# Refining a minibinder against holo-[acyl-carrier-protein] synthase

The target, holo-[acyl-carrier-protein] synthase from Filifactor alocis: MVKGVGVDIVSIKRMSNLCSKHPRTIDRLFTEKEKYYFKQKNNSIETIASFFAVKESVAKALGTGFVGFSMKDIEIFHDSYGKPYVTLYSNARMALEEKEISYVHISISHERDNAIAFCVME

The starting binder, 64 residues long: MADNDDDFEEEFDKELKKMSDDALRELLRRLLSGKDDSDSNEEYFKILDEVKAESEEIQKKKKK

Backbone model:
């Protein structure tokens, strides 16, 4: 049974401008493992925007608004086939447990202008 | 002036450090989902001030 859905769209142009003007902001948003992954992708703005969209879509799917989440409490990884998945920590993980969510599914798509992330929780 | 741009960057970064995680998330959500193509320092600080004011209002409601 689906227990939550979330979607978020992030402007790639605005992410590029943010990273250019305020590069230290990345340190507040992303874990060291995520930043290492960005380096492997030549600091692709599309990838960075996609990761932010994932974090937002997961937060929306939980349905909790701005209640105790750090952006780093939602961490994006990729499996051996390149498929993205998330691990939730601290208050984000506790929210999964309280809602009895067993699976978190994400999907990412992007084009020149926008990155889109979709999250289904069951 | 170049010094003026450096001053804006330093001041903006100082404000980011002061923000709670919830307020920072909202700031970045607005900065990254804006409909205008403007990326001026004035726009960044305008949005920053809006989020700070809203964050203070939320704190007042939590205190009841």
């Amino acid at each position: 049974m689906v227990k939550g859905v979330g979607v978020d769209i992030v402007s790639i142009k605005r992410m590029s401008n943010l990273c250019s003007k305020h590069p230290r902001t990345i340190d507040r948003l992303f874990t060291e493992k995520e930043k290492y992954y960005f380096k492997q992708k030549n600091n692709s703005i599309e990838t960075i925007a996609s990761f932010f969209a994932v974090k937002e879509s997961v937060a929306k799917a939980l349905g909790t608004g701005f209640v105790g989440f750090s952006m780093k409490d939602i961490e994006i990884f990729h499996d051996s086939y390149g498929k993205p998945y998330v691990t939730l920590y601290s208050n984000a993980r506790m929210a999964l447990e309280e809602k009895e969510i067993s699976y978190v599914h994400i999907s990412i798509s992007h084009e020149r202008d926008n990155a889109i992330a979709f999250c289904v929780m069951e | 002036m170049a010094d003026n741009d450096d001053d804006f960057e330093e001041e903006f970064d100082k404000e980011l450090k002061k923000m709670s995680d919830d307020a920072l998330r909202e700031l970045l959500r607005r900065l990254l989902s804006g409909k205008d193509d403007s990326d001026s320092n004035e726009e960044y600080f305008k949005i920053l001030d809006e989020v700070k004011a809203e964050s203070e209002e939320i704190q007042k409601k939590k205190k009841k």

The target's site combines a hydrophobic patch (Met15, Leu18, Leu29, Phe52) with Arg14, His22, Arg24, Arg28, Glu56 and a strand running from Asp8 to Ser11. The binder lays its second helix across the patch, flanked by its first and third helices and a loop. All structures and binding changes here are computed, and none is confirmed by measurement.

Each design is compared with the working design, the best so far, whose edits carry forward.

## The central helix and its flanks

D13N+D21T+L28E+L32D alters two binder aspartates that pair with target Arg24 and Arg28, and two leucines that cover the patch. This binder is predicted to engage the target far less tightly than the starting design, and no reliable pose emerges. Burying carboxylates among hydrocarbon side chains is probably costly, though the lost salt bridges may matter too.

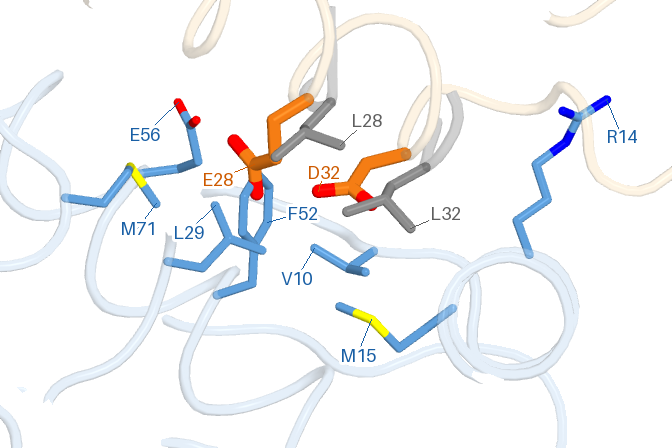
L32D and L28E, overlaid on the earlier pose near target Met15, Leu29 and Phe52, with old side chains gray, new ones orange and target residues blue. Dashes in these pictures mark polar contacts in a single prediction; some don't hold up in repeat predictions, and the text doesn't count them.

D37A changes a binder loop residue that only grazes target Lys13 and Arg14. With it included, the binder is expected to track the working design closely, and the edit is dropped. Alanine still grazes Arg14, while binder Glu43 loses its salt bridge there, apparently at little cost.

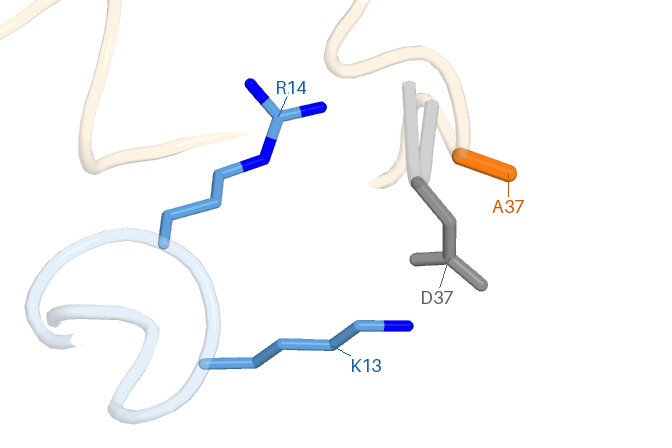
D37A beside target Lys13 and Arg14.

K17E+N41Y edits the binder's first and third helices, where Lys17 brushes target Arg28 and Asn41 brushes target Lys21. The pair strengthens the predicted association and gives a new working design. Binder Tyr41 hydrogen-bonds to target His22, Glu17 lies near target Arg24 and Arg28, and Leu32 gains contact with target Val10. Either the new bond or the charge reversal could be responsible.

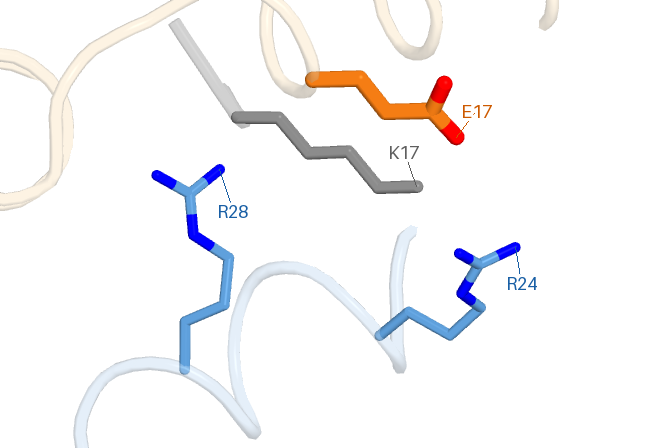
K17E near target Arg24 and Arg28.

## Along the second helix

L31K replaces a binder leucine that rests on target Leu18 and makes a backbone hydrogen bond with target Arg14. The computed effect is unfavorable. Lysine keeps the bond but gives up the packing and brings a positive charge close to Arg14, which probably repels it.

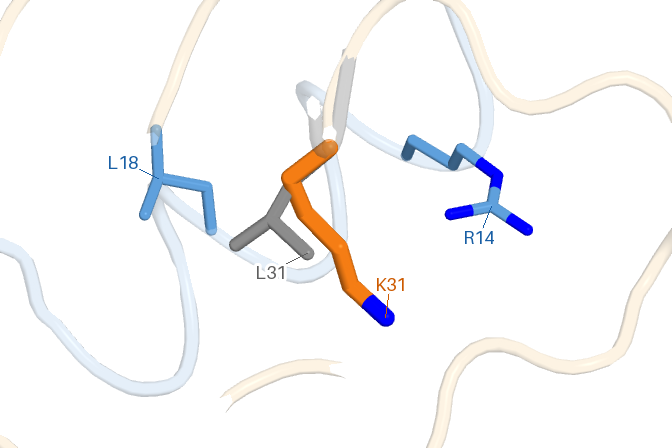
L31K beside target Arg14 and Leu18.

L16H+L28I changes binder Leu16, which lies against target His22 and Thr25, and Leu28, which sits in the patch. Together they are predicted to be detrimental to binding. His16 hydrogen-bonds to Thr25 but leaves His22, while Ile28 keeps leucine's partners. Polarity at 16 or branching at 28 may fit less well.

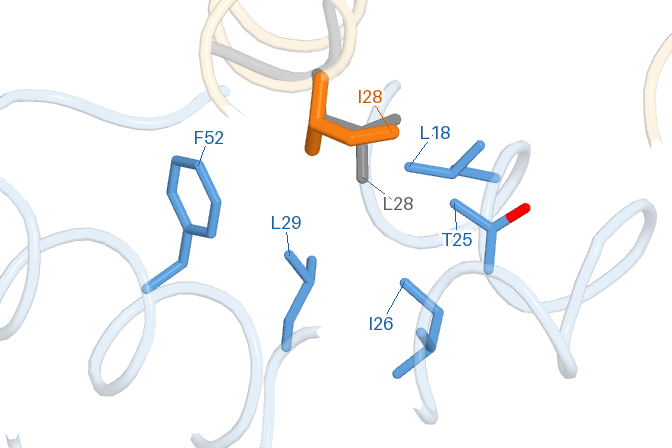
L28I among target Leu18, Thr25, Leu29 and Phe52.

L24Y+R29V+L32S+D36H affects binder residues touching target Thr25 and Arg28 (Leu24), Glu56 (Arg29), the patch (Leu32), and Ser11 and Lys13 (Asp36). With these in place, the modelled engagement is worse. Tyr24, Val29 and His36 find new contacts, but Ser32 retains only its backbone bond to target Ser11. The vacated hydrophobic space is a plausible cause, though not an isolated one.

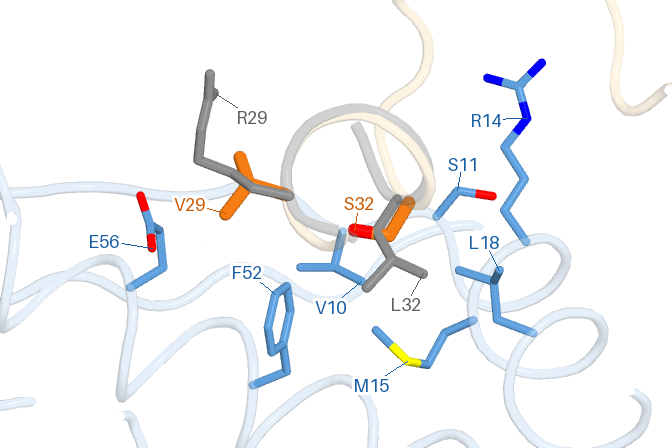
L32S and R29V with target Val10, Met15, Leu18, Phe52 and Glu56.

L31H+S38M replaces binder Leu31, on target Leu18, and Ser38, which hydrogen-bonds to target Arg14. This binder is predicted to hold the target less tightly than the working design. His31 adds a bond to Arg14 but leaves Leu18, and Met38 hardly reaches Arg14. Several hydrogen bonds from the binder's loop vanish, perhaps outweighing the gain.

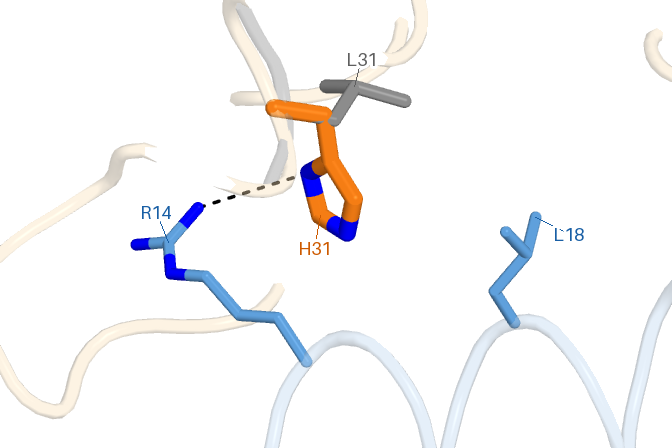
L31H beside target Arg14 and Leu18.

L16A+L28E+Y41M+Y44L changes binder Leu16 and Tyr41, both touching target His22, along with Leu28 in the patch and the peripheral Tyr44. The combination is expected to underperform the working design by a wide margin, and its pose is uncertain. Glutamate at 28 again suggests a penalty for buried charge, although the support around His22 changes too.

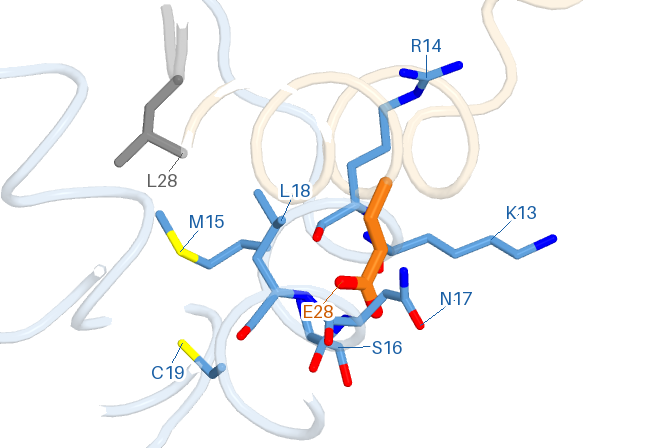
L28E, overlaid on the earlier pose, with target Arg14, Met15 and Leu18.

L31I swaps the binder leucine on target Leu18 for its isomer. The edit strengthens the predicted association and joins the working design. Isoleucine keeps the backbone bond to target Arg14 and adds no contact, so the contacts leave the gain unexplained. Its packing on Leu18 is absent here but appears in later models.

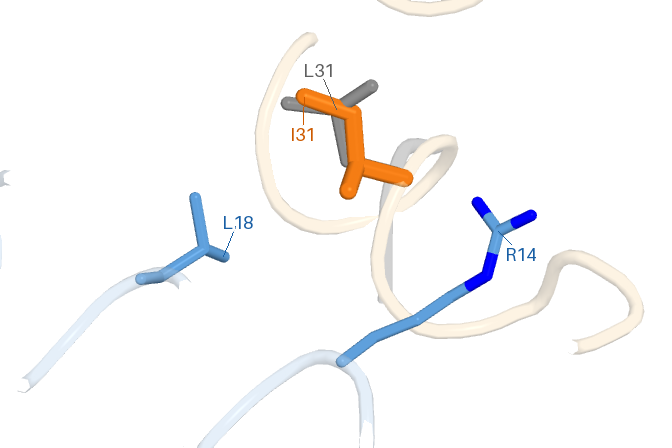
L31I beside target Arg14 and Leu18.

## The charged rim and the target's strand

L24N+R25H+L32S+D36K alters binder Leu24, on target Thr25 and Arg28; Arg25, paired with target Glu56; Leu32, in the patch; and Asp36, bonded to target Ser11. The computed effect is strongly unfavorable, with no dependable pose. Removing hydrophobic packing and a salt bridge together probably leaves too little to seat the helix.

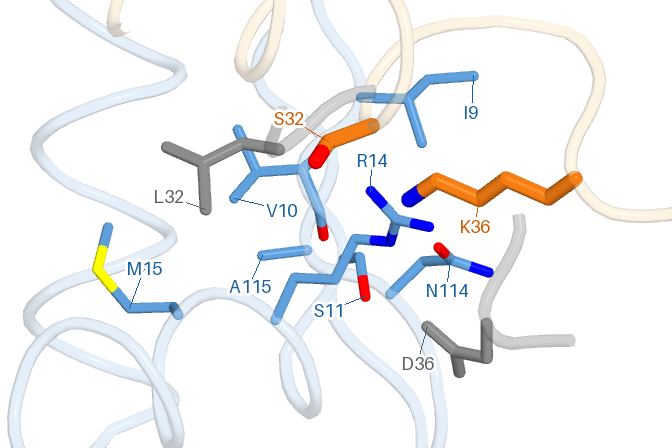
L32S and D36K, overlaid on the earlier pose, near target Val10, Ser11, Arg14 and Met15.

E17Q neutralizes binder Glu17, which in the current model forms a salt bridge with target Arg24. The edit is predicted to be about neutral for binding, and glutamate stays. Glutamine merely skims target Arg24 and Arg28, suggesting that the bridge is worth little, as is common where water competes.

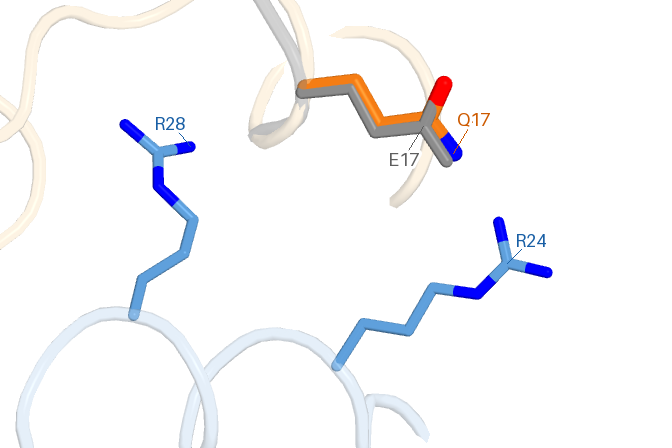
E17Q near target Arg24 and Arg28.

R25Y replaces the binder arginine that pairs with target Glu56 and lies against Phe66 and Met71. With tyrosine in place, the target is predicted to be engaged less well. The ring keeps that packing, adds target Phe52 and hydrogen-bonds to Glu56. A neutral hydrogen bond seems a poor substitute for this charge pair.

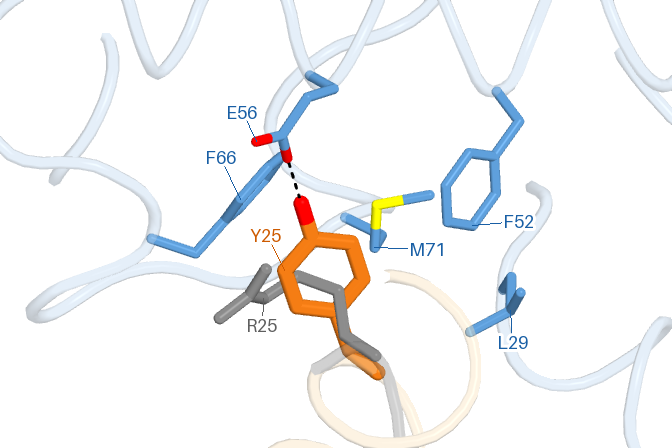
R25Y among target Phe52, Glu56, Phe66 and Met71.

M1G+M19L changes binder Met1, which has no lasting target contact, and Met19, which bonds to target Arg28 through its backbone. This binder is expected to engage about as tightly as the working design and is set aside. Leu19 keeps the bond, which needs no particular side chain.

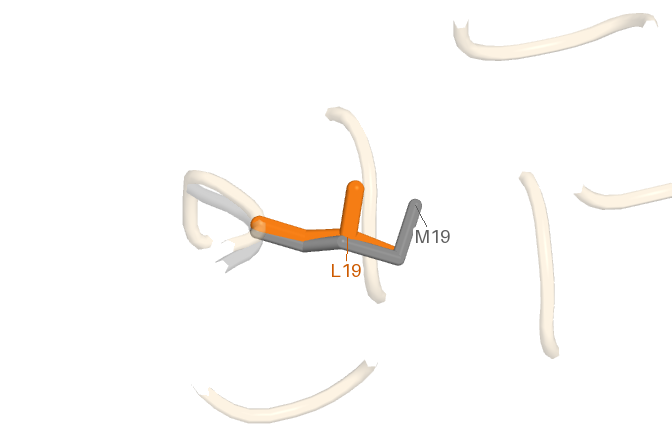
M19L, with no target residue close enough to be drawn.

M19L+S33H+D39E+I58L combines that same swap with edits to binder Ser33, which grazes target Ile9; Asp39, which contacts target Arg14 and Asn17; and Ile58, away from the interface. The result is predicted to outbind the working design and replaces it. His33 hydrogen-bonds to target Asp8 and the backbone of Ile9, while the longer Glu39 adds packing on Asn17. These two are the likeliest contributors, though neither is tested alone.

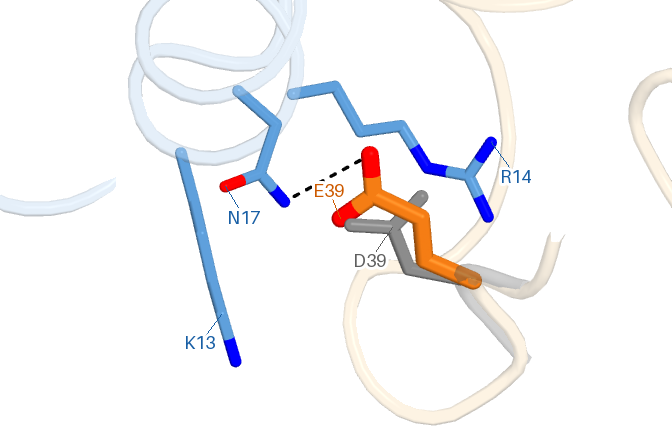
D39E beside target Lys13, Arg14 and Asn17.

## The first helix and the surroundings of target Arg14

D13T+E17P+L19F+R25K changes binder residues bonded to target His22, Arg24, Arg28 and Glu56, respectively. The set greatly weakens the predicted association, and no trustworthy pose results. Proline may disrupt the first helix, and lysine may not reproduce arginine's fit, but the effects cannot be separated.

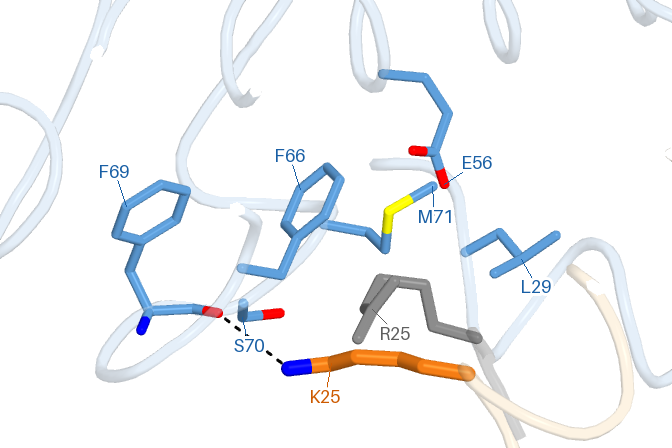
R25K, overlaid on the earlier pose, near target Glu56, Phe66 and Met71.

D36K+D37A edits binder Asp36, which bonds to target Ser11 and touches Lys13 but lies near Asp113, and Asp37, which now has no stable contact. The computed effect is unfavorable. Lys36 loses the Ser11 bond, and binder Lys35 and Ser38 lose bonds to target Arg14. Since D37A alone was neutral earlier, the lysine is the likelier cause, perhaps because its target neighbors are already positive.

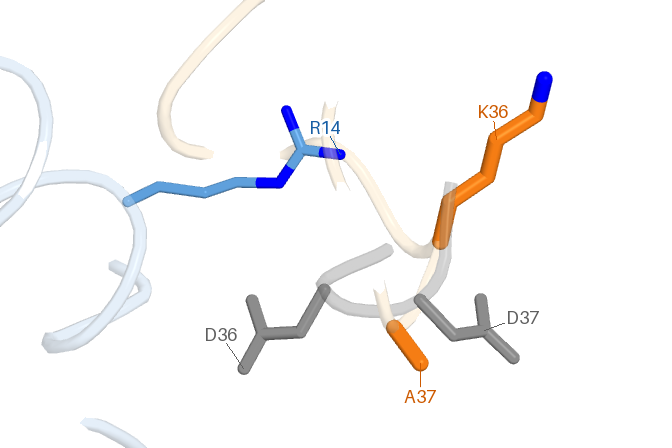
D36K and D37A near target Arg14, with the old binder overlaid on the new pose.

E9Q+E17K+I31W+K35E alters binder Glu9, on target Lys21; Glu17, paired with target Arg24; Ile31, on target Leu18; and Lys35, whose backbone bonds to target Arg14. The set is predicted to be highly detrimental. Gln9 gains a hydrogen bond and Trp31 reaches target His22, but Lys17 loses the salt bridge and binder Leu32 leaves Leu18. The bulky indole may be displacing the helix.

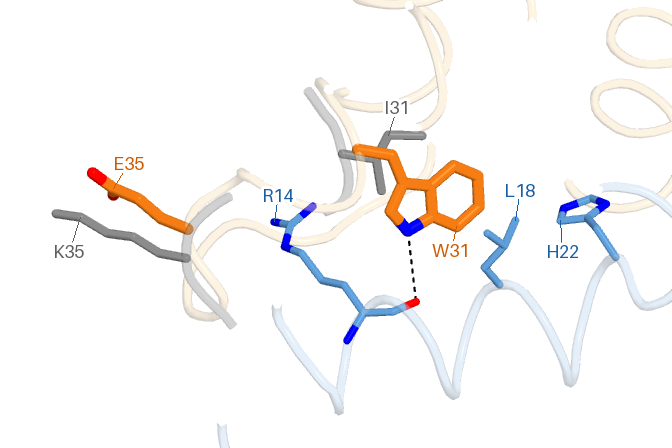
I31W and K35E with target Arg14, Leu18 and His22.

E17Y+L28I+I31V+G34V changes binder Glu17, paired with target Arg24; Leu28 and Ile31, on the patch; and Gly34, whose backbone bonds to target Arg14. With these in place, the modelled engagement is far worse. Tyr17 only packs on Arg24, Ile28 keeps its partners, Val31 loses its bond to Arg14, and binder Asp36 leaves target Ser11. Valine at 34 may forbid a turn that glycine allows, though all four edits remain suspects.

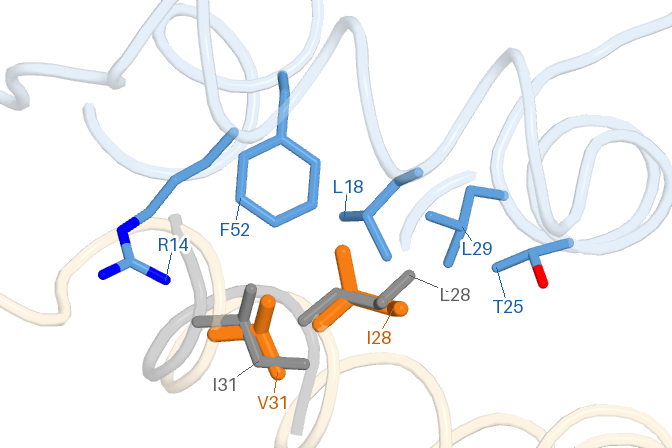
L28I and I31V with target Arg14, Leu18, Thr25, Leu29 and Phe52.

## The whole interface

The best design carries K17E+M19L+L31I+S33H+D39E+N41Y+I58L. It has a confidently modelled interface and is predicted to bind far better than the start.

Its sequence: MADNDDDFEEEFDKELEKLSDDALRELLRRILHGKDDSESYEEYFKILDEVKAESEELQKKKKK

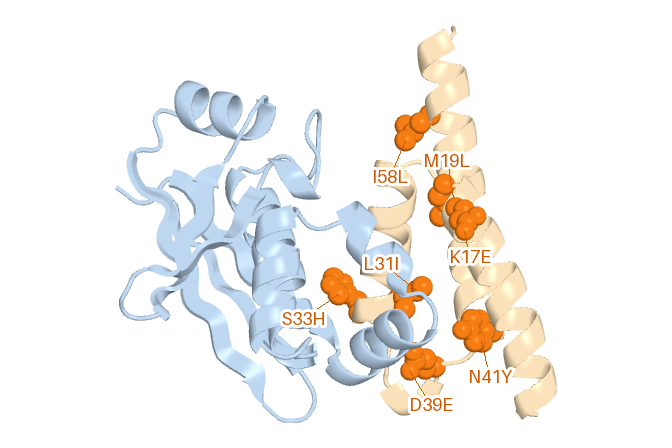
The final complex, with the target pale blue, the binder pale orange and side chains that differ from the start as orange spheres.

The predictions favor leucines at binder positions 28 and 32 over the target's hydrophobic patch, although these are only ever changed alongside other residues. Single edits give firmer support to isoleucine at 31, beside target Leu18, and arginine at 25, against target Glu56.

Around this core, they favor a binder loop that offers hydrogen bonds to target Arg14 and Ser11, retaining Gly34, Asp36 and Ser38. Binder His33 at the target's strand, Glu39 at target Asn17 and Tyr41 at target His22 belong to improved combinations. Binder position 17 accepts glutamate or glutamine, and 19 and 37 tolerate the swaps to leucine and alanine.

The models argue against charged or small polar residues in the patch and against lysine at binder positions 31 or 36, near target Arg14. More tentatively, they disfavor a bulky ring at 31 and proline in the first helix.